# A helical minibinder against a peroxiredoxin family protein

The target is a peroxiredoxin family protein from Pseudomonadota. Its binding site is a largely helical surface, with hydrophobic side chains bordered by polar residues, loops and a stretch of strand.

Target sequence: MSSKPLYVMLCSGEHEKIQLAAMVASVAAVSDRPVEVFVTMNAVLAFERGKSPAERYQGGHFHEMFKTQNVPDAIELFGQGKMLGEMKMWVCSMVLDLKHWDHDKHLTEDLFDGPMGLAKFLADSEGGELITI

Starting binder, 81 residues: NNAEKKKLLLQAMDSFIAFLESFDDVDDEEIREEAAKIRESIKDVREEVAGMPVEEFGEKASSAIEYIVKLILQVFEFFVQ

Predicted starting complex, target first:
Amino acid sequence: MSSKPLYVMLCSGEHEKIQLAAMVASVAAVSDRPVEVFVTMNAVLAFERGKSPAERYQGGHFHEMFKTQNVPDAIELFGQGKMLGEMKMWVCSMVLDLKHWDHDKHLTEDLFDGPMGLAKFLADSEGGELITI
Amino acid sequence: NNAEKKKLLLQAMDSFIAFLESFDDVDDEEIREEAAKIRESIKDVREEVAGMPVEEFGEKASSAIEYIVKLILQVFEFFVQ
């Protein structure tokens, strides 16, 4: 049986929350499960172009542990999942407007499929499994 | 493609195991025990995945991947909230 699409609403800028979102999205995507990730609120700032793993997160209890582990950063995992599976990445259009940002200039290169509104993302998610991080 | 998918899955499981090991020092016995139980389950699945032939990975890995996704979501809901 085909797996239900997975919809991830990523709100937190904390390191472990973004890392776990990247893990679940990339793992699901490589099993031919459609995955869509909607990045909004504080989480958008972690995807600012030019930031290193040491700079991009807004704290998190496990931040120091992840810095010392030899594991892929969340941004790398999202990219790999998108390359290897059916993953779409969306960024909240309201946050882009507030920051005066364009996703293709100010965010991680080649990661985002474009801006999206919250209402449309929630409507799209009705046919799948929705998680909020 | 299958080689890269297998590599990504193994890396994700290694990251997951490392995250769960961070609970070894928590004072709450119930939290320590639950984290250790999930960690051992992931180690078992990791060994199974590591042994899968690359050319058969897509077909053989599906149930293992569904199980791993379930475990990641349990950890998020139970430990990270």
């Amino acid at each position: 049986m085909s797996s239900k699409p997975l919809y991830v609403m990523l709100c937190s800028g904390e390191h472990e929350k973004i890392q776990l979102a990247a893990m679940v999205a990339s793992v699901a995507a490589v099993s031919d499960r459609p995955v869509e990730v909607f990045v909004t609120m504080n989480a958008v700032l972690a995807f600012e172009r030019g930031k290193s793993p040491a700079e991009r997160y807004q704290g998190g209890h496990f931040h120091e542990m992840f810095k010392t582990q030899n594991v892929p950063d969340a941004i790398e995992l999202f990219g790999q999942g998108k390359m290897l599976g059916e993953m779409k990445m969306w960024v909240c259009s309201m946050v882009l407007d507030l920051k005066h940002w364009d996703h293709d200039k100010h965010l991680t290169e080649d990661l985002f499929d474009g801006p999206m509104g919250l209402a449309k993302f929630l409507a799209d998610s009705e046919g799948g499994e929705l998680i909020t991080i | 493609n299958n080689a890269e998918k297998k590599k990504l899955l193994l890396q994700a499981m290694d990251s997951f195991i490392a995250f769960l090991e961070s609970f070894d020092d928590v004072d709450d016995e119930e939290i320590r025990e639950e984290a250790a139980k999930i960690r051992e389950s992931i180690k078992d699945v990791r060994e199974e995945v590591a042994g899968m032939p690359v050319e058969e990975f897509g077909e053989k890995a599906s149930s293992a991947i569904e199980y791993i996704v379930k475990l990641i979501l349990q950890v998020f809901e139970f430990f990270v909230q």

The binder engages the site mainly through helices 1 and 3, which cover the target's Leu20, Met23, Val24 and Val27. Helix 1 also reaches the target's Leu84 at one end and Phe62 at the other.

All structures and binding effects described here are computed rather than measured, so however plausible they seem, they remain predictions. Each trial makes a change to the parent sequence, meaning the best design so far, and is judged against it.

## The end of helix 3 and the adjoining loop

In trial 1, F76N is predicted to improve binding. The binder's Phe76 lies against the target's Thr132 and Ile133, whereas Asn76 hydrogen-bonds to target Lys17 and touches Leu20. The binder's Phe79 also gains contact with target Lys17 and Phe62. An amide can accept a hydrogen bond from lysine, so it plausibly suits this partly polar spot better than a bulky ring. The change is kept.

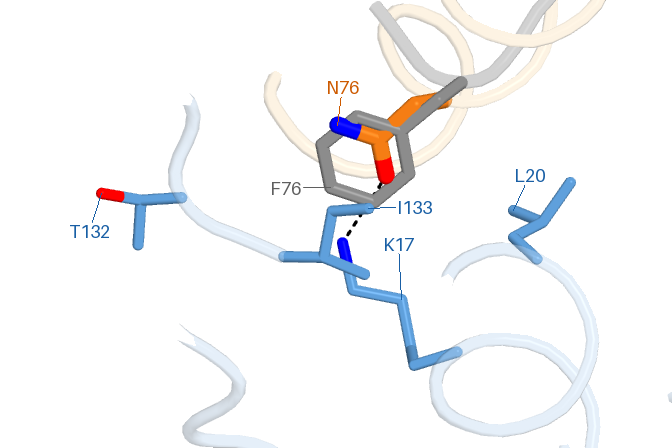
F76N, with the old side chain in gray, the new one in orange, and target Lys17, Leu20, Thr132 and Ile133 in blue. Each close-up shows one of several predicted models, with close polar atoms joined by dashes; a bond that most other predictions lack is treated as absent in the text.

Trial 2 makes F79E, and predicted binding goes up sharply. In the binder's terminal loop, Phe79 rests on target Glu16, Lys17 and Phe62, while Glu79 has no lasting partner. Its neighbors gain instead: Asn76 adds a backbone hydrogen bond to target Lys17, and Val80 meets target His61. Replacing the ring with a side chain comfortable in water may let this segment settle better. F79E joins the parent sequence.

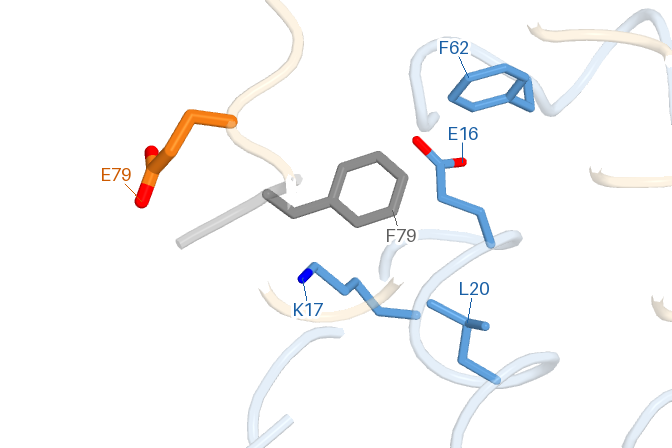
F79E, shown with target Glu16, Lys17, Leu20 and Phe62.

## The body of helix 3

The I72V variant of trial 3 is expected to bind less tightly than the parent sequence. The binder's Ile72 sits against target Met23 and Val24, but valine, a carbon shorter, touches Leu20 instead. Binder Leu73 also loses target Val24, and binder Ser15 loses a hydrogen bond to target Gln19. This hydrophobic patch seems to need isoleucine's fuller volume, and Ile72 stays.

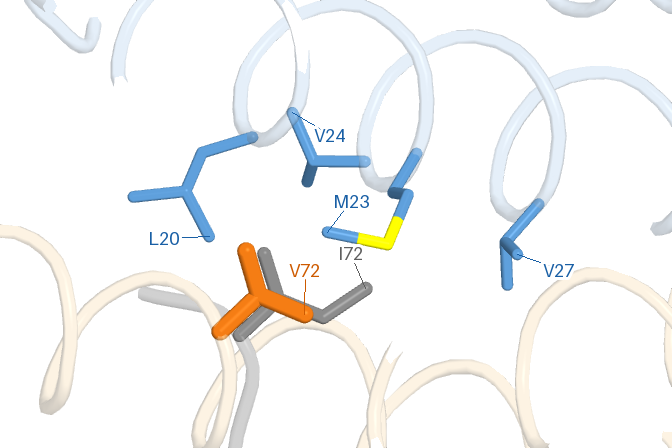
I72V, shown with target Leu20, Met23, Val24 and Val27.

In trial 4, the computed effect of I65Y on binding is a reduction. Tyrosine keeps the isoleucine's contacts with target Val27 and Ser31 and adds Val30. Elsewhere, binder Val69 gains target Val27, while binder Lys5 loses target Leu84. Added contacts need not mean a better fit: the large ring may shift how the helices sit. The change is dropped.

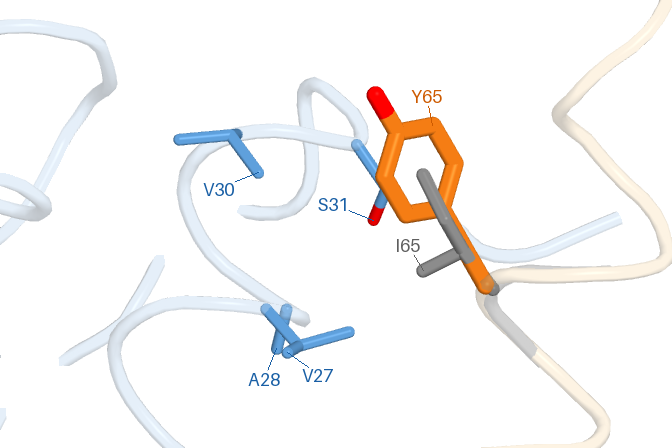
I65Y beside target Val27, Ala28, Val30 and Ser31.

## Helices 1 and 3 around target Val27 and Val30

In trial 5, L8E greatly weakens predicted binding. The binder's Leu8 nestles among target Ser26, Val30, Gln80 and Leu84, and glutamate retains only Leu84. The likely cost is twofold, since packing that bridges target helices disappears and a charge enters a spot where water is scarce. Leu8 is retained.

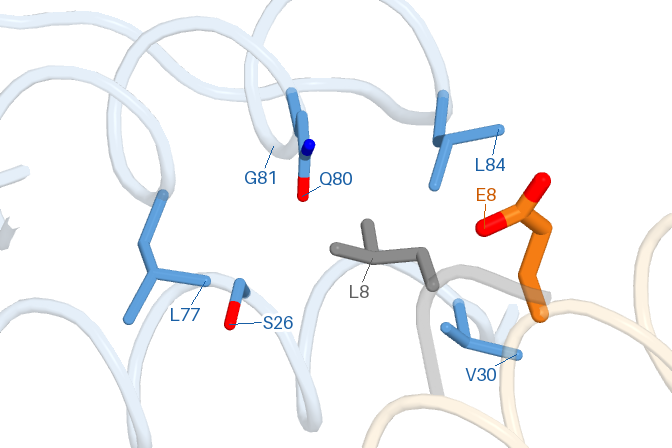
L8E among target Ser26, Val30, Leu77, Gln80, Gly81 and Leu84.

Trial 6 makes E66W, and modelled binding goes down. In the parent sequence, Glu66 touches and hydrogen-bonds to target Ser2; tryptophan leans on target Arg33 instead. Binder Ile72 and Asn76 gain target Leu20, but binder Val69 and Leu73 lose target Val24, and the salt bridge from binder Lys5 to target Asp32 breaks. The new packing apparently fails to repay these losses, and Glu66 stays.

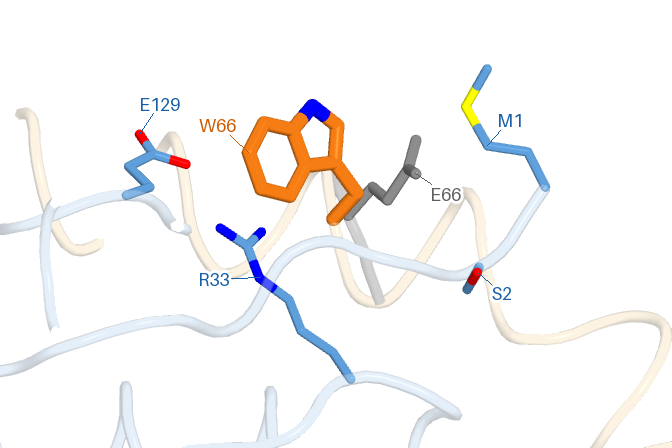
E66W, shown with target Met1, Ser2, Arg33 and Glu129.

The A12V variant of trial 7 is expected to bind more tightly than the parent sequence. The binder's Ala12 only grazes target Met23, Ser26 and Val27, whereas valine sits firmly against Met23 and Val27, probably filling a small hydrophobic gap. Binder Glu66 gains a hydrogen bond to target Ser3, and binder Gln81 a backbone hydrogen bond to target His61. In exchange, binder Leu8 loses target Val30, and binder Ser15 its bond to target Gln19. A12V is carried forward.

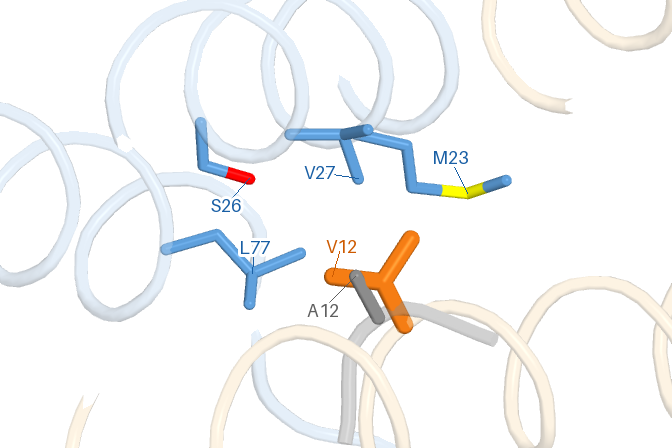
A12V beside target Met23, Ser26, Val27 and Leu77.

In trial 8, the predicted effect of K5L is a reduction in binding. The binder's Lys5 does two jobs: its hydrocarbon stem lies on target Val30 and Leu84, and its charged tip forms a salt bridge with Asp32. Leucine preserves only the packing, which points to the lost charge pair as the cause. Lys5 remains.

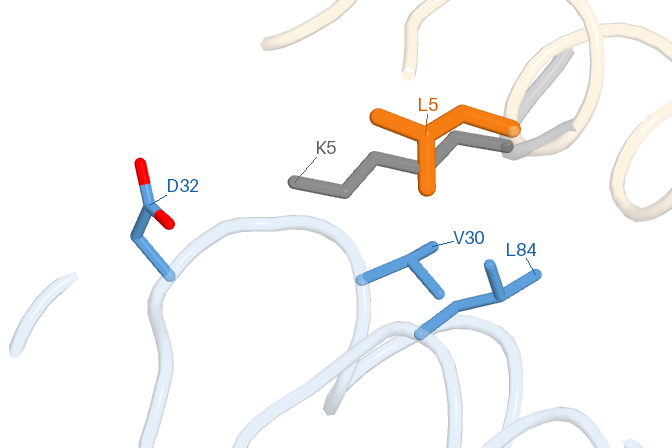
K5L, shown with target Val30, Asp32 and Leu84.

In trial 9, S62K has essentially no effect on predicted binding. The binder's Ser62 makes no persistent contact with the target, and the longer lysine merely brushes target Ser2 and Ser31. Both probably stay mostly in water, where the difference matters little. The parent sequence keeps serine.

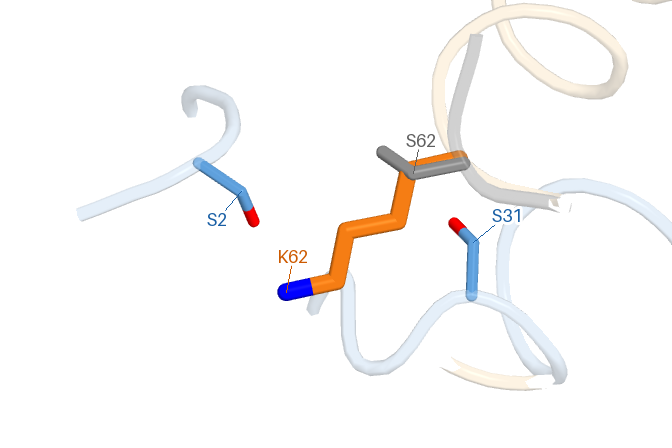
S62K, shown with target Ser2 and Ser31.

Trial 10 makes L9E, and predicted binding goes down steeply. The binder's Leu9 rests on target Val27, and glutamate touches both Val27 and Val30. Binder Leu8 regains target Val30, while binder Ile68 loses target Val27. The chemistry is more telling than these small shifts: valine side chains offer a carboxylate nothing to replace the water it must shed, which probably explains the loss. Leu9 stays.

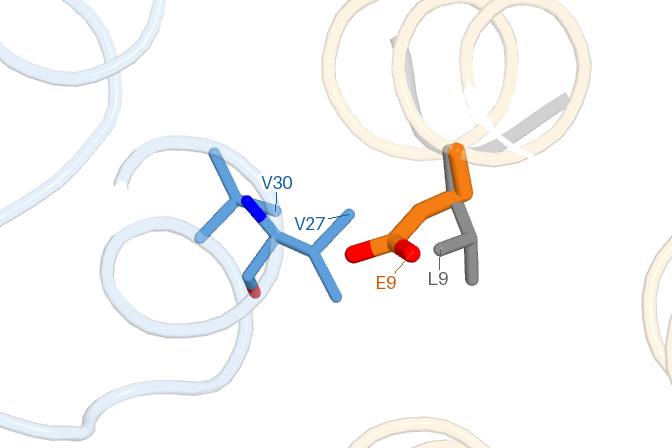
L9E beside target Val27 and Val30.

## Around target Met23 and Ala28

The S15T variant of trial 11 is expected to bind about as well as the parent sequence. Serine and threonine both touch target Val71, and the only gain elsewhere is between binder Leu8 and target Val30. There seems to be room for the extra methyl group but little reward for it, and the change is not adopted.

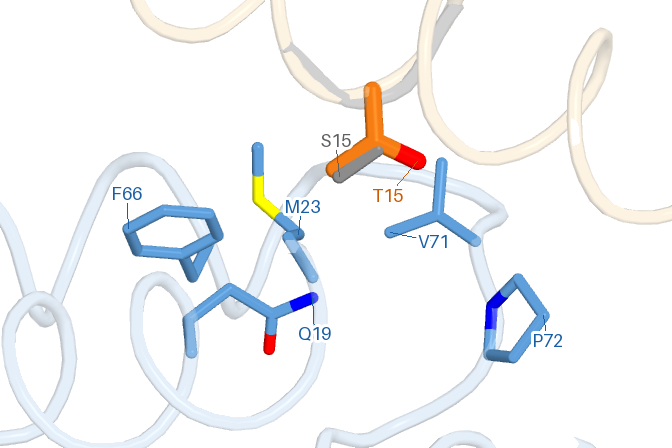
S15T among target Gln19, Met23, Phe66, Val71 and Pro72.

In trial 12, the modelled effect of V12M is weaker binding. Methionine meets target Met23 and Val27 just as valine does, but binder Leu8 loses target Ser26 and binder Val69 loses target Ala28. Taken with trial 7, this suggests a space that alanine underfills and methionine overfills, nudging other residues away. Val12 is retained.

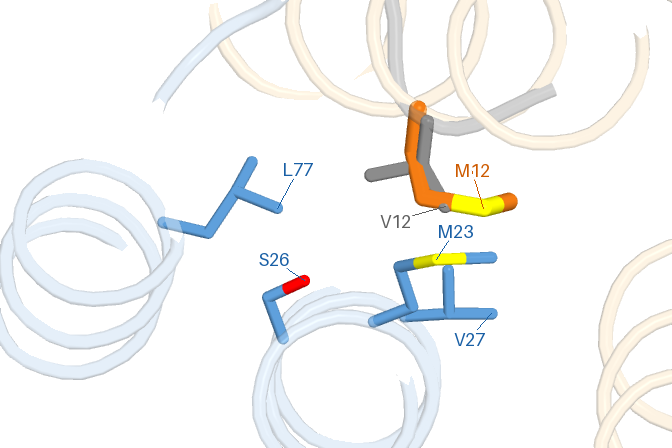
V12M beside target Met23, Ser26, Val27 and Leu77.

In trial 13, E66W, now made in a parent sequence carrying Val12, weakens predicted binding. Glutamate's hydrogen bond to target Ser3 gives way to tryptophan packing against Ala28 and Arg33. Binder Ile68 loses target Val27, and binder Val69 loses target Val24 and Ala28. In both backgrounds, then, the large ring removes a hydrogen bond and appears to disturb helix 3. Glu66 stays.

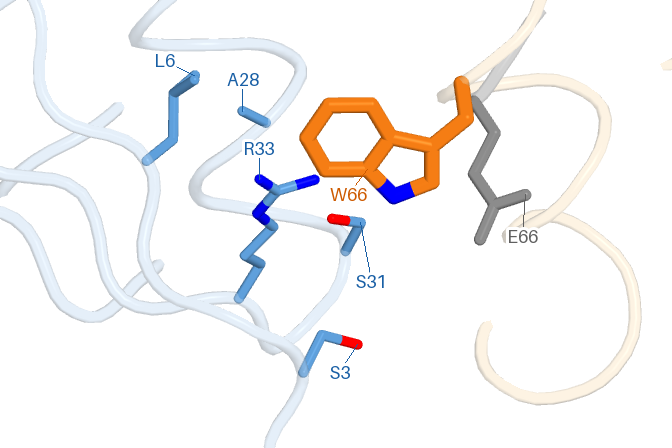
E66W, shown with target Ser3, Leu6, Ala28, Ser31 and Arg33.

## The edges of helix 1

Trial 14 makes Q11M, and computed binding stays about level. The binder's Gln11 only skims target Pro72 and Gln80, while methionine settles onto Pro72. Binder Ala18 gains a backbone hydrogen bond to target Gln69, but binder Leu8 loses target Ser26. These shifts may simply cancel, and the parent sequence keeps Gln11.

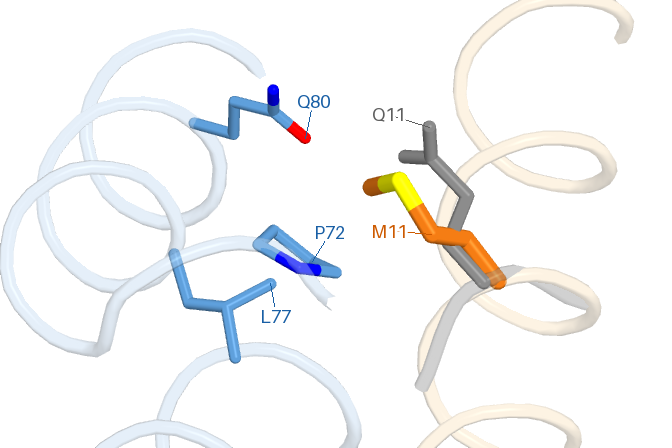
Q11M beside target Pro72, Leu77 and Gln80.

The E4V variant of trial 15 is predicted to bind about as tightly as the parent sequence. Either side chain lies against target Leu84, so glutamate's stem may already supply the useful packing. Binder Leu8 loses target Ser26 and binder Gln81 loses its backbone hydrogen bond to target His61, without evident cost. Glu4 remains.

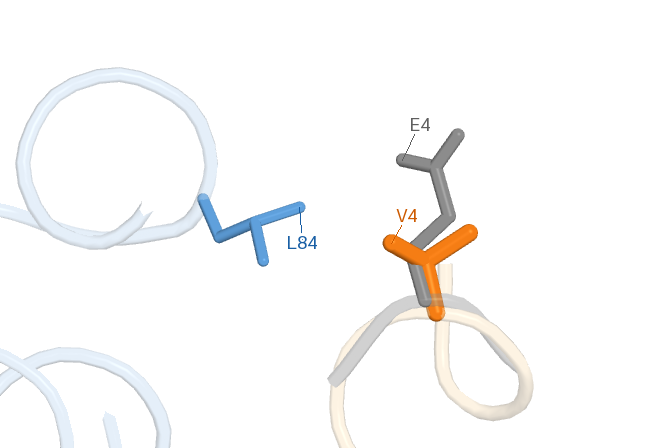
E4V, shown with target Leu84.

In trial 16, the predicted effect of S22A on binding is neutral. Alanine touches target Phe62 and Met65 as serine does, suggesting that the hydroxyl contributes little. The backbone hydrogen bond between binder Gln81 and target His61 again disappears with no clear penalty. The parent sequence is unchanged.

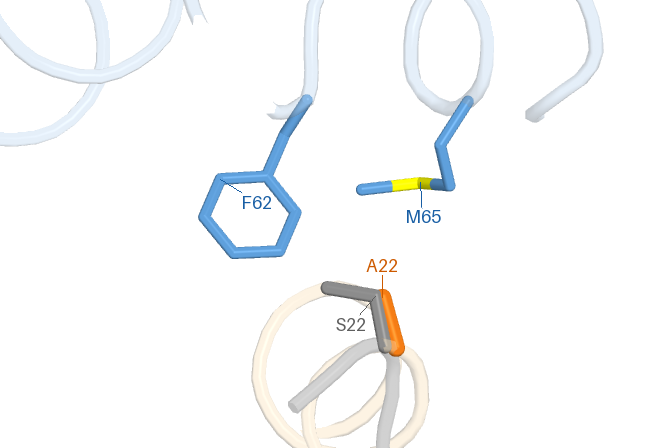
S22A beside target Phe62 and Met65.

## The whole interface

The best design is A12V/F76N/F79E, which is predicted to bind far better than the starting binder and has a confidently modelled interface.

Final binder: NNAEKKKLLLQVMDSFIAFLESFDDVDDEEIREEAAKIRESIKDVREEVAGMPVEEFGEKASSAIEYIVKLILQVNEFEVQ

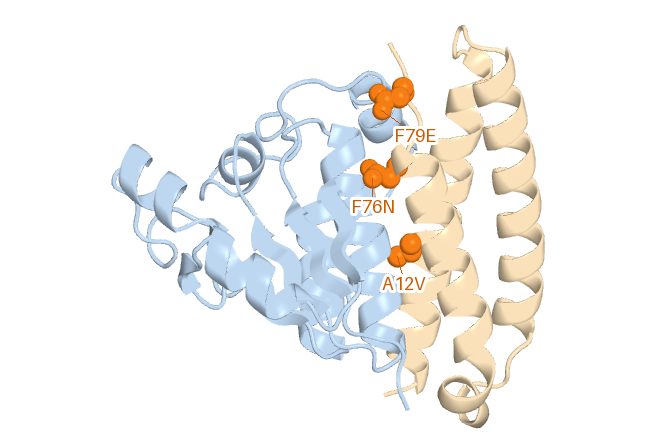
The final complex, with the target in pale blue, the binder in pale orange, and the side chains changed by A12V/F76N/F79E as orange spheres.

The predictions favor a closely fitted hydrophobic face over the target's Met23, Val24 and Val27, extending toward Leu84. On the binder, that means leucine at positions 8 and 9, valine at 12, and isoleucine at 65 and 72. Binder Phe16, Phe19, Phe23, Ile68, Val69 and Leu73 also line the interface, though no trial tests them.

Around this face, the predictions favor polar binder residues with suitable partners: Lys5 for target Asp32, Glu66 for the serines at the target's N-terminus, and Asn76 for target Lys17 and the backbone of Thr132. At binder position 79, glutamate is strongly preferred to phenylalanine even without a partner. Positions 4, 11, 15, 22 and 62 tolerate the changes tried but gain nothing clear from them.

Above all, the predictions argue against putting glutamate in place of the binder's Leu8 or Leu9. They also disfavor removing the charge at 5, shortening the side chain at 72, using alanine or methionine at 12, and placing bulky aromatic rings at 65, 66, 76 or 79.